# Substitutions in a minibinder against calcium and integrin-binding family member 4

The target is calcium and integrin-binding family member 4, isoform B, from Amniota.

Target sequence: MPRKRRWQPGKLSALTFLTKKEIIRIQRTFQSFCPEEKDYREEKLTSKQMCSWPELKVNPFRDRICKVFSCDGTFSFEDVLGMASIFSDRASPRLKAEYAFYIYDLNEDGFIDKEDLQSIIRRLLNTEYLKKEDLIALTTRILGEADLIQDNMLSLAEFEHAMSKSPDFLHSFRIRF

Starting binder sequence: MSKLEKLRDLLKNDDADGVSVFALVSALPWDIYNEVIEKAYDSGDFDGIEEAFKEELRKFFRDLQ

This is the structural model for those sequences.
């Protein structure tokens, strides 16, 4: 007999930053991608299926979000709840900063360099119309102040330190599933 | 003071903390994204939300300059 995953909304609420209502809503959306006769708790969504969710489809970082939160390109229901917990209003500032770093570290080398910052800003601003000079000036200014080691890169520690002092970003860094 | 006004003030100050600049440059597009999504859910109309998001970002960038 295949082993059935045990899941109860109240128990998952105690293990996540999500309310029972939020968990039930996410469950309904997850189930809509699963065959009706299958137990959704045994199913996984592909990153392509996850990116079709309205909340992710239009997000300029959807590829990074899926890369960071999936397990080998797929999402169990618990993986989706974990992702939603990080993006909720109730996740701690430090936890949000950590995952924002992972999302912004586009080449996954453990640092956010000048090229990463330019790419992040292009995605955030959709900068087909931003002059290259303005982008270079902005990224140079950001690194010149945030880069404590003066190596033109932000480590996780430098990024967390920076973002923990900047509540405006942490409050905006959310997705309401 | 709005986040946009804060960012404008920081960008005019050559000594402003680059951390604060980056935090606001990041925060404002995330706010716009969340507003666009919320409006789509309120109306039930998801057609054109990608273009709506791009247009609001374009306005934000113009207002920033």
């Amino acid at each position: 007999m295949p082993r059935k995953r045990r899941w109860q909304p109240g128990k998952l609420s105690a293990l996540t930053f999500l309310t029972k209502k939020e968990i039930i809503r996410i469950q309904r959306t997850f189930q809509s991608f699963c065959p009706e006769e299958k137990d959704y708790r045994e199913e996984k969504l592909t990153s392509k299926q996850m990116c079709s969710w309205p909340e992710l489809k239009v997000n300029p970082f959807r590829d990074r979000i899926c890369k960071v939160f999936s397990c080998d390109g797929t999402f169990s229901f618990e993986d989706v709840l974990g992702m939603a917990s990080i993006f909720s209003d109730r996740a701690s500032p430090r936890l949000k900063a950590e995952y924002a770093f992972y999302i912004y570290d586009l080449n996954e080398d453990g640092f956010i360099d000048k090229e990463d910052l330019q790419s992040i800003i292009r995605r955030l601003l959709n900068t087909e119309y931003l002059k290259k000079e303005d982008l270079i000036a902005l990224t140079t200014r950001i690194l010149g102040e945030a880069d404590l080691i003066q190596d033109n890169m932000l480590s996780l520690a430098e990024f967390e330190h920076a973002m923990s002092k900047s509540p405006d970003f942490l409050h905006s860094f959310r997705i309401r599933f | 003071m709005s986040k946009l006004e804060k960012l404008r003030d920081l960008l005019k100050n050559d000594d402003a903390d680059g951390v604060s600049v980056f935090a606001l440059v990041s925060a404002l597009p995330w706010d716009i994204y969340n507003e666009v999504i919320e409006k789509a859910y309120d109306s039930g109309d998801f057609d054109g939300i990608e273009e709506a998001f791009k247009e609001e970002l374009r306005k934000f960038f113009r207002d920033l300059q």

All structures and outcomes here are computed rather than measured, with each effect inferred from how a structure prediction model rates the interface.

## The flanking helices and the patch around target D168

The first variant makes two substitutions in the binder's third helix, K54->R and F60->K. K54 has no steady partner, and F60 only grazes target L125. Predicted affinity is essentially unchanged, so the starting design is kept. R54 rests against target N126 while K60 makes no lasting contact, which suggests that little is at stake in this exchange.

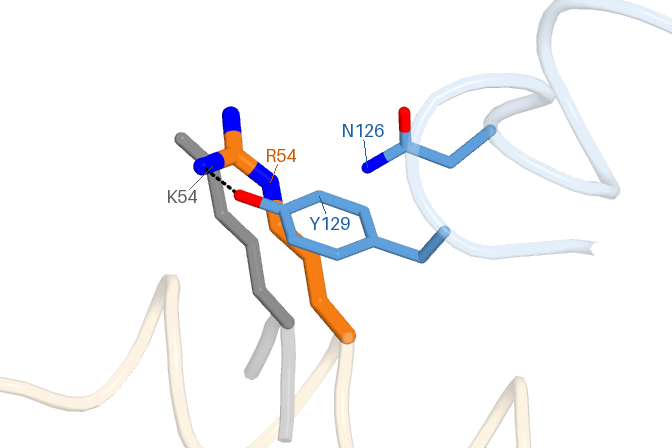
K54->R near target N126 and Y129, with the old side chain in gray, the new one in orange and target residues in blue. The close-ups each come from a single predicted structure, whose polar contacts are dashed; the text follows the consensus of the predictions, so the two can differ.

L24->Y and S26->G alter the binder's second helix, where L24 lies against target D168 and S26 against target F169. This variant scores far below the starting design. Y24 hydrogen bonds to D168, but G26 hardly reaches the target. Binder K6 also loses its salt bridge to D168, and binder F22 separates from target Y104. Glycine may cost both packing and helix stability, though the bulkier tyrosine could share the blame.

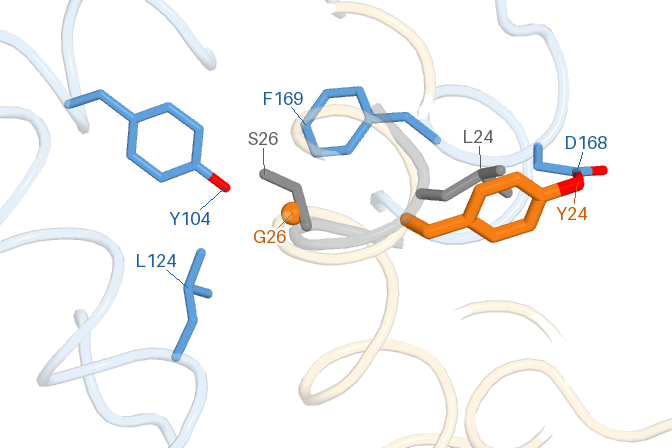
S26->G and L24->Y with target Y104, L124, D168 and F169.

The next variant pairs K6->M in the first helix with A16->I in the following loop. K6 forms the salt bridge to target D168, and A16 brushes target R141. Predicted affinity falls. Neither new side chain finds a steady partner. Binder K3 and D15 gain salt bridges to D168 and R141 respectively, but these apparently do not make up for what is lost.

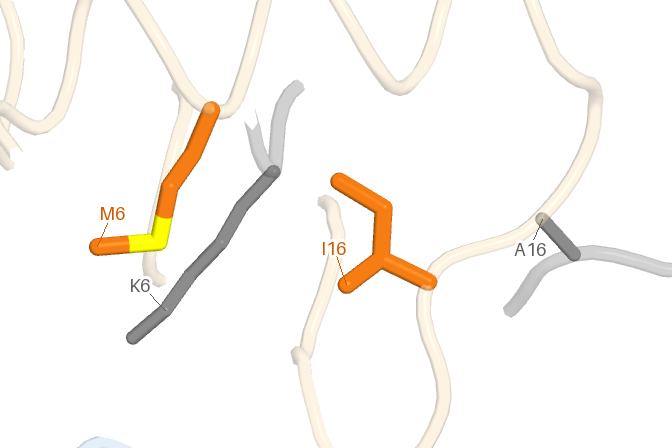
K6->M and A16->I, with the old binder laid onto the new pose and no target residue close enough to draw.

L11->F changes the first helix and Y33->R the second. L11 makes a backbone hydrogen bond to target R141, while Y33 bonds to the backbone of target E55 and nestles against target E55, V58, N59 and I175. The pair is expected to reduce affinity sharply. The binder can no longer be placed reliably, so there are no new contacts to interpret. A charge may be unwelcome in the partly nonpolar site of Y33, but the phenylalanine could also be responsible.

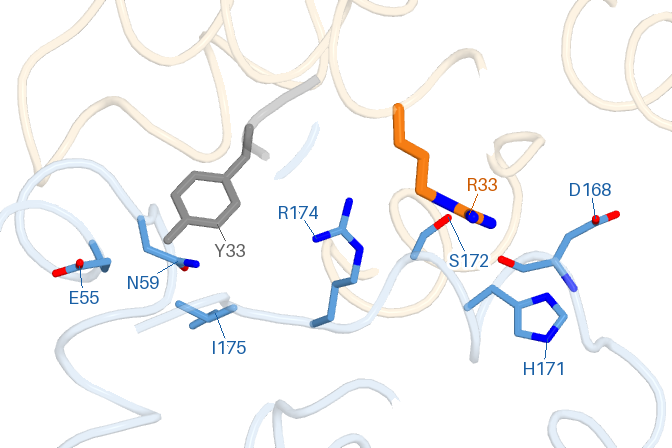
Y33->R laid onto the earlier design's pose, near target residues including E55, N59, R174 and I175.

A27->L in the second helix comes with K54->Y in the third. The small A27 touches target F169, whereas K54 has no regular contact. The variant scores below the starting design. L27 reaches target M163, F169 and S172, and Y54 only skims the surface. Meanwhile binder F22, L24 and S26 lose their contacts with target Y104, D168 and F169 respectively. The leucine may prop the helix away from the target at its neighbours' expense.

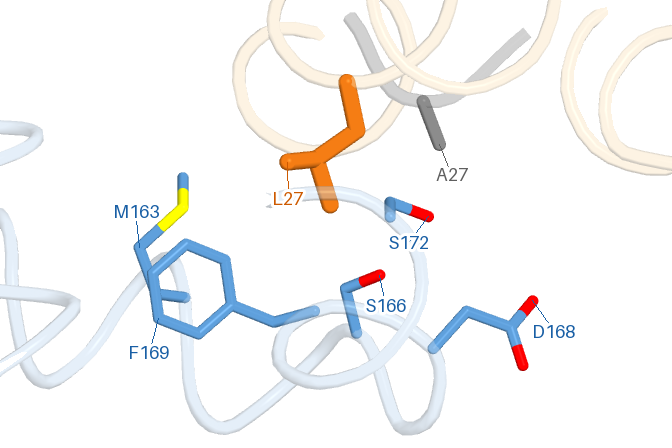
A27->L among target M163, S166, D168, F169 and S172.

## Along the second helix and its neighbours

G18->Y and Y41->K sit at opposite ends of the binder's second helix. G18 lightly touches target R141, I142 and E145, while Y41 lies against target E55 and hydrogen bonds to it. Predicted affinity rises, and both substitutions are carried forward in the best design so far.

K41 forms a salt bridge with E55 and a hydrogen bond to the backbone of target R176, despite lying near the like charge of target R25. Y18 makes only glancing contact with target I142 and L154. The new charge pair is a plausible source of the gain, as is removing a flexible glycine from a helix, but the two effects cannot be separated.

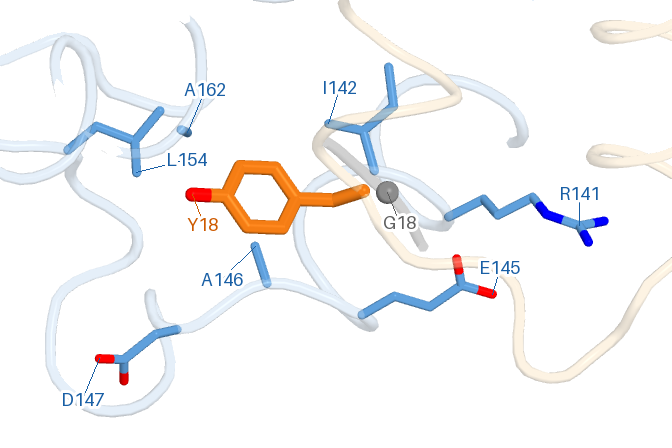
G18->Y near target residues including R141, I142, E145 and L154.

On this new background come F46->M, in the loop before the third helix, and F61->Y, within that helix. F46 rests on target P54, and F61 on target Y129 and L130. The variant scores below the best design so far. M46 scarcely meets P54, and Y61 retains only L130. Both sites probably suit the flat, nonpolar ring of phenylalanine better than these replacements.

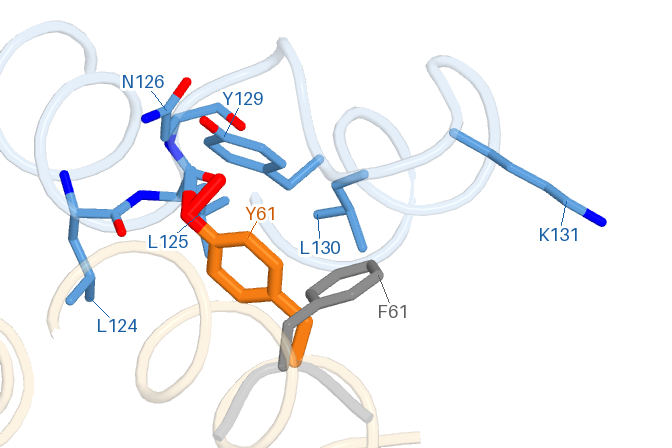
F61->Y beside target residues including L125, Y129 and L130.

Another variant combines L11->I in the first helix with A27->M in the second. L11 leans on target R141 and makes a backbone hydrogen bond to it, and A27 meets target F169. Predicted affinity falls steeply. I11 keeps only a faint contact with R141, while M27 extends to target M163, F169 and F173. Binder F22 again leaves target Y104, and binder K6 loses its salt bridge. As with leucine, crowding at position 27 is a reasonable inference, although neither enlargement is tested alone.

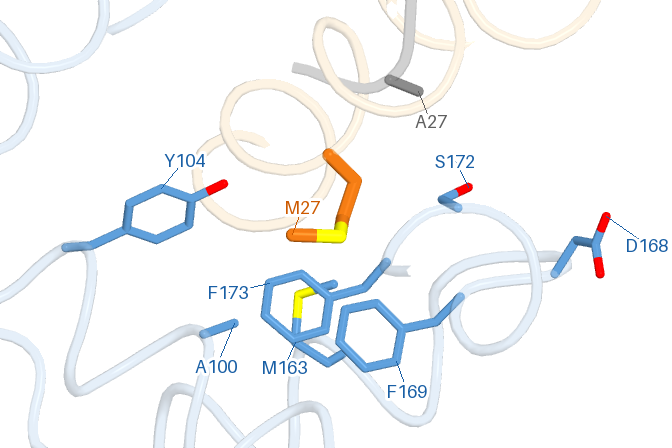
A27->M among target residues including Y104, M163, F169 and F173.

K3->Y and I37->F put aromatic rings in the first and second helices, where K3 contacts target D168 and I37 contacts target E55. The result scores far below the best design so far. Y3 merely brushes target S172. F37 touches target P54 as well as E55, but the whole binder shifts, taking its V21 off target I142 and its F22 off target Y104 and I120. The added bulk seems to disturb the central hydrophobic packing.

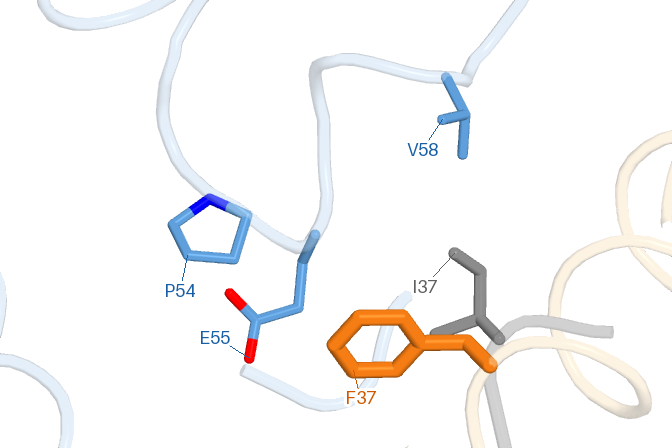
I37->F with target P54, E55 and V58.

## The surfaces around target V58 and L124

Y33->V in the second helix is paired with I49->M in the third. Y33 hydrogen bonds to the backbone of target E55 and contacts target V58, N59 and I175, and I49 also rests on V58. Predicted affinity holds about level, and neither substitution is kept. V33 retains V58 and N59 without the hydrogen bond, M49 moves to target P54, and binder I37 picks up V58. This repacking may make up for the missing ring.

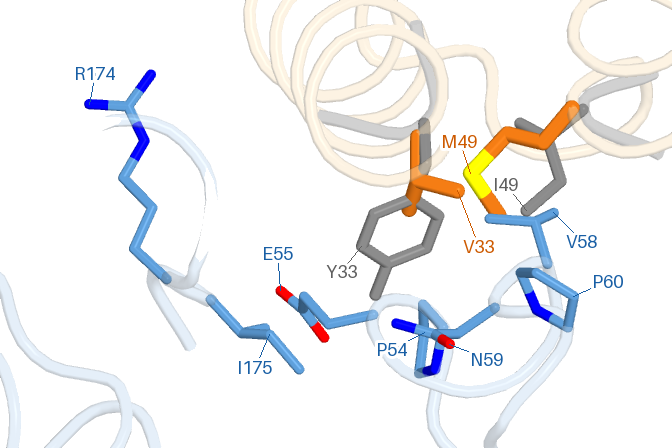
Y33->V and I49->M near target residues including P54, E55, V58, N59 and I175.

P29->V and D42->E both lie in the second helix. P29 touches target L124, and D42 has no steady partner. Together they are expected to enhance affinity, and both join the best design so far.

V29 keeps the L124 contact, and E42 still has no partner. Nearby, binder S26 gains a hydrogen bond to target Y104, and binder A27 reaches target D168. Proline lacks the backbone amide hydrogen that a regular helix uses, so replacing it may let this stretch settle against the target. A contribution from E42 cannot be excluded.

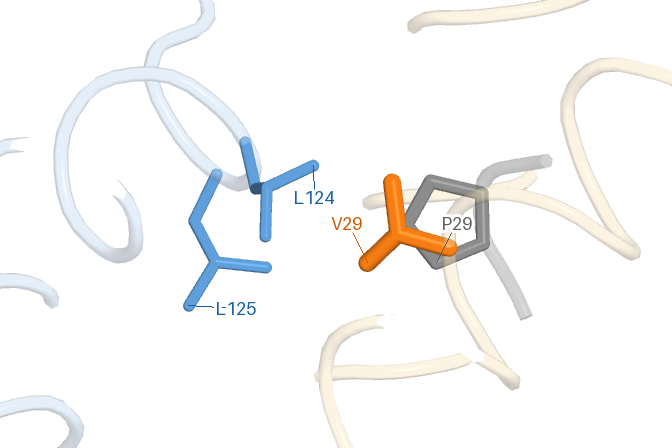
P29->V beside target L124 and L125.

Y33->V is next combined with K3->P in the first helix. K3 touches target D168, and Y33 has its usual partners, target E55, V58, N59 and I175. Predicted affinity falls. P3 still meets D168, but V33 holds only N59, and binder L11, Y18 and V19 lose packing against target R141, L117 and L154 respectively. The cost may come from removing a positive charge near D168, from the smaller side chain at position 33, or from both.

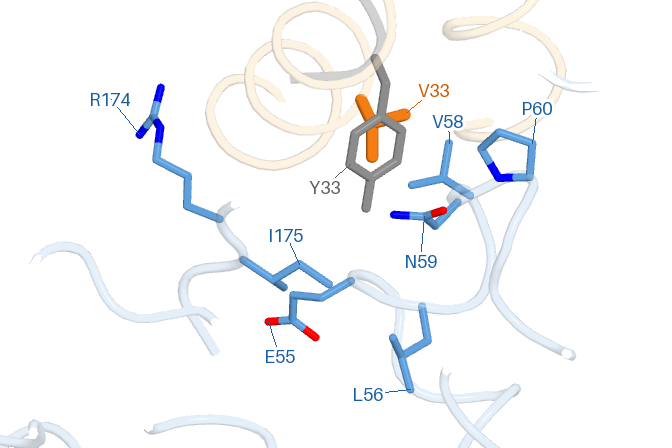
Y33->V with target residues including E55, V58, N59 and I175.

A further variant joins Y33->V to S26->N on the same helix. Y33 starts from the same contacts, while S26 hydrogen bonds to target Y104 and touches target F169. It scores about even with the best design so far, which stays in place. V33 again holds only target N59. N26 preserves the hydrogen bond and fits against target Y104, L124 and F169, perhaps offsetting the lost ring. Binder L11, Y18 and V19 lose the same contacts as in the preceding variant, so those losses alone do not explain a fall.

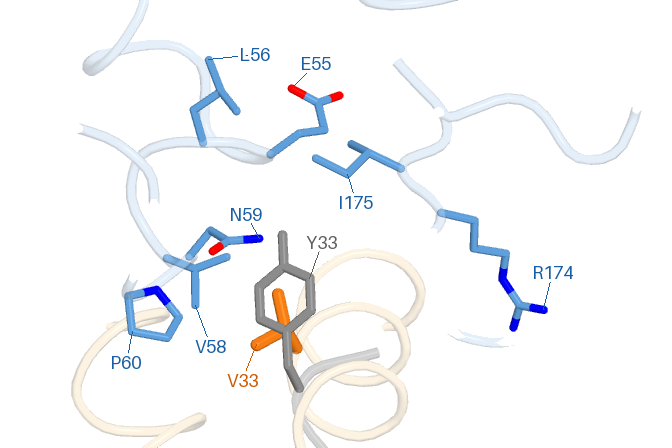
Y33->V near target residues including V58, N59, P60 and R174.

V25->T in the second helix comes with I49->M in the third. V25 sits against target I121 and I142, and I49 against target V58. These substitutions are expected to reduce affinity. M49 keeps V58, whereas T25 trades both isoleucines for target L125. Threonine has nearly the shape of valine but brings a hydroxyl into nonpolar surroundings. That makes it the likelier cause, especially as I49->M appears earlier in a neutral pair.

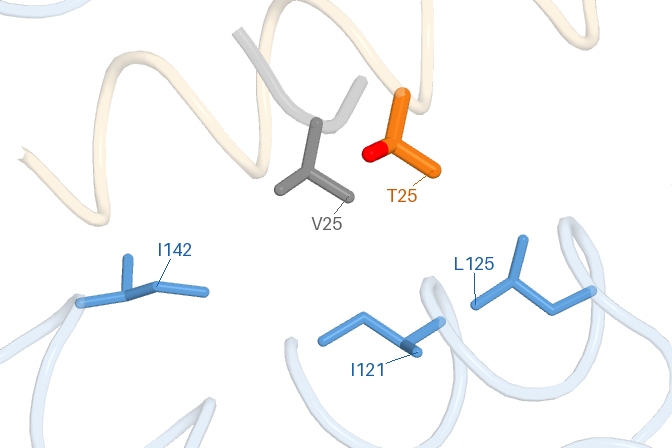
V25->T with target I121, L125 and I142.

I37->V shortens a side chain in the second helix, and F60->K adds a charge to the third. I37 contacts target E55, and F60 now lies against target L125. The variant scores below the best design so far. V37 still reaches E55, but K60 has no stable contact. F60->K may cost more here than in the first variant, where the ring was hardly engaged, though the shorter V37 could also matter.

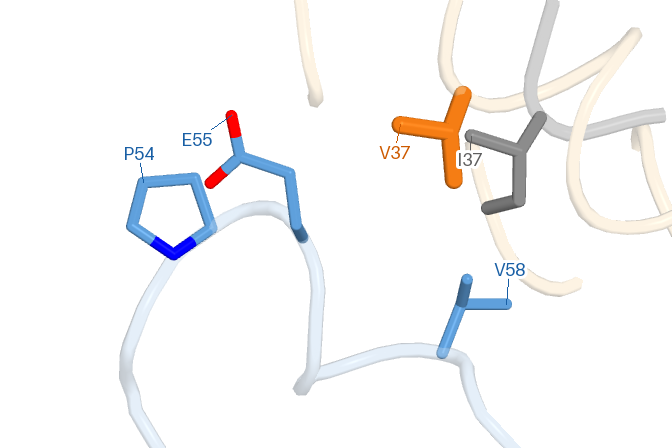
I37->V with target P54, E55 and V58.

## The interface as a whole

The best design overall carries G18->Y, P29->V, Y41->K and D42->E. It scores far above the starting design, and its interface is predicted with confidence.

Final binder sequence: MSKLEKLRDLLKNDDADYVSVFALVSALVWDIYNEVIEKAKESGDFDGIEEAFKEELRKFFRDLQ

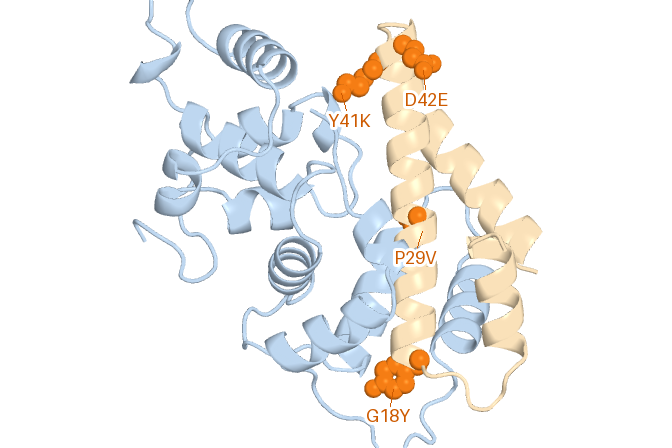
The whole final complex, with the target in pale blue, the binder in pale orange and side chains that differ from the start as orange spheres.

The predictions favor a binder whose second helix lays nonpolar side chains closely along the target. Binder F22 meets target Y104, L117, I120 and I121, and binder V25 meets target I121 and I142. Binder W30 lies against target F87, F173 and I175 and, like binder S26, hydrogen bonds to Y104. F22 and W30 are never substituted, so their importance is inferred from contacts.

Around this core, the favored binder has tyrosine at 18, a small hydrogen-bonding residue at 26, alanine at 27 and valine in place of proline at 29. Tyrosine suits position 33, with valine tolerated in some combinations. Lysines at 6 and 41 pair with target D168 and E55, and phenylalanines at 46, 60 and 61 cover the outlying nonpolar patches.

Because the substitutions come in pairs, each warning is tentative. The predictions disfavor extra bulk at binder positions 27 and 37, a polar group at 25, glycine at 26, arginine at 33, and replacement of K3, K6 or L11. They also argue against gaining a local contact at the price of lifting binder F22 off target Y104.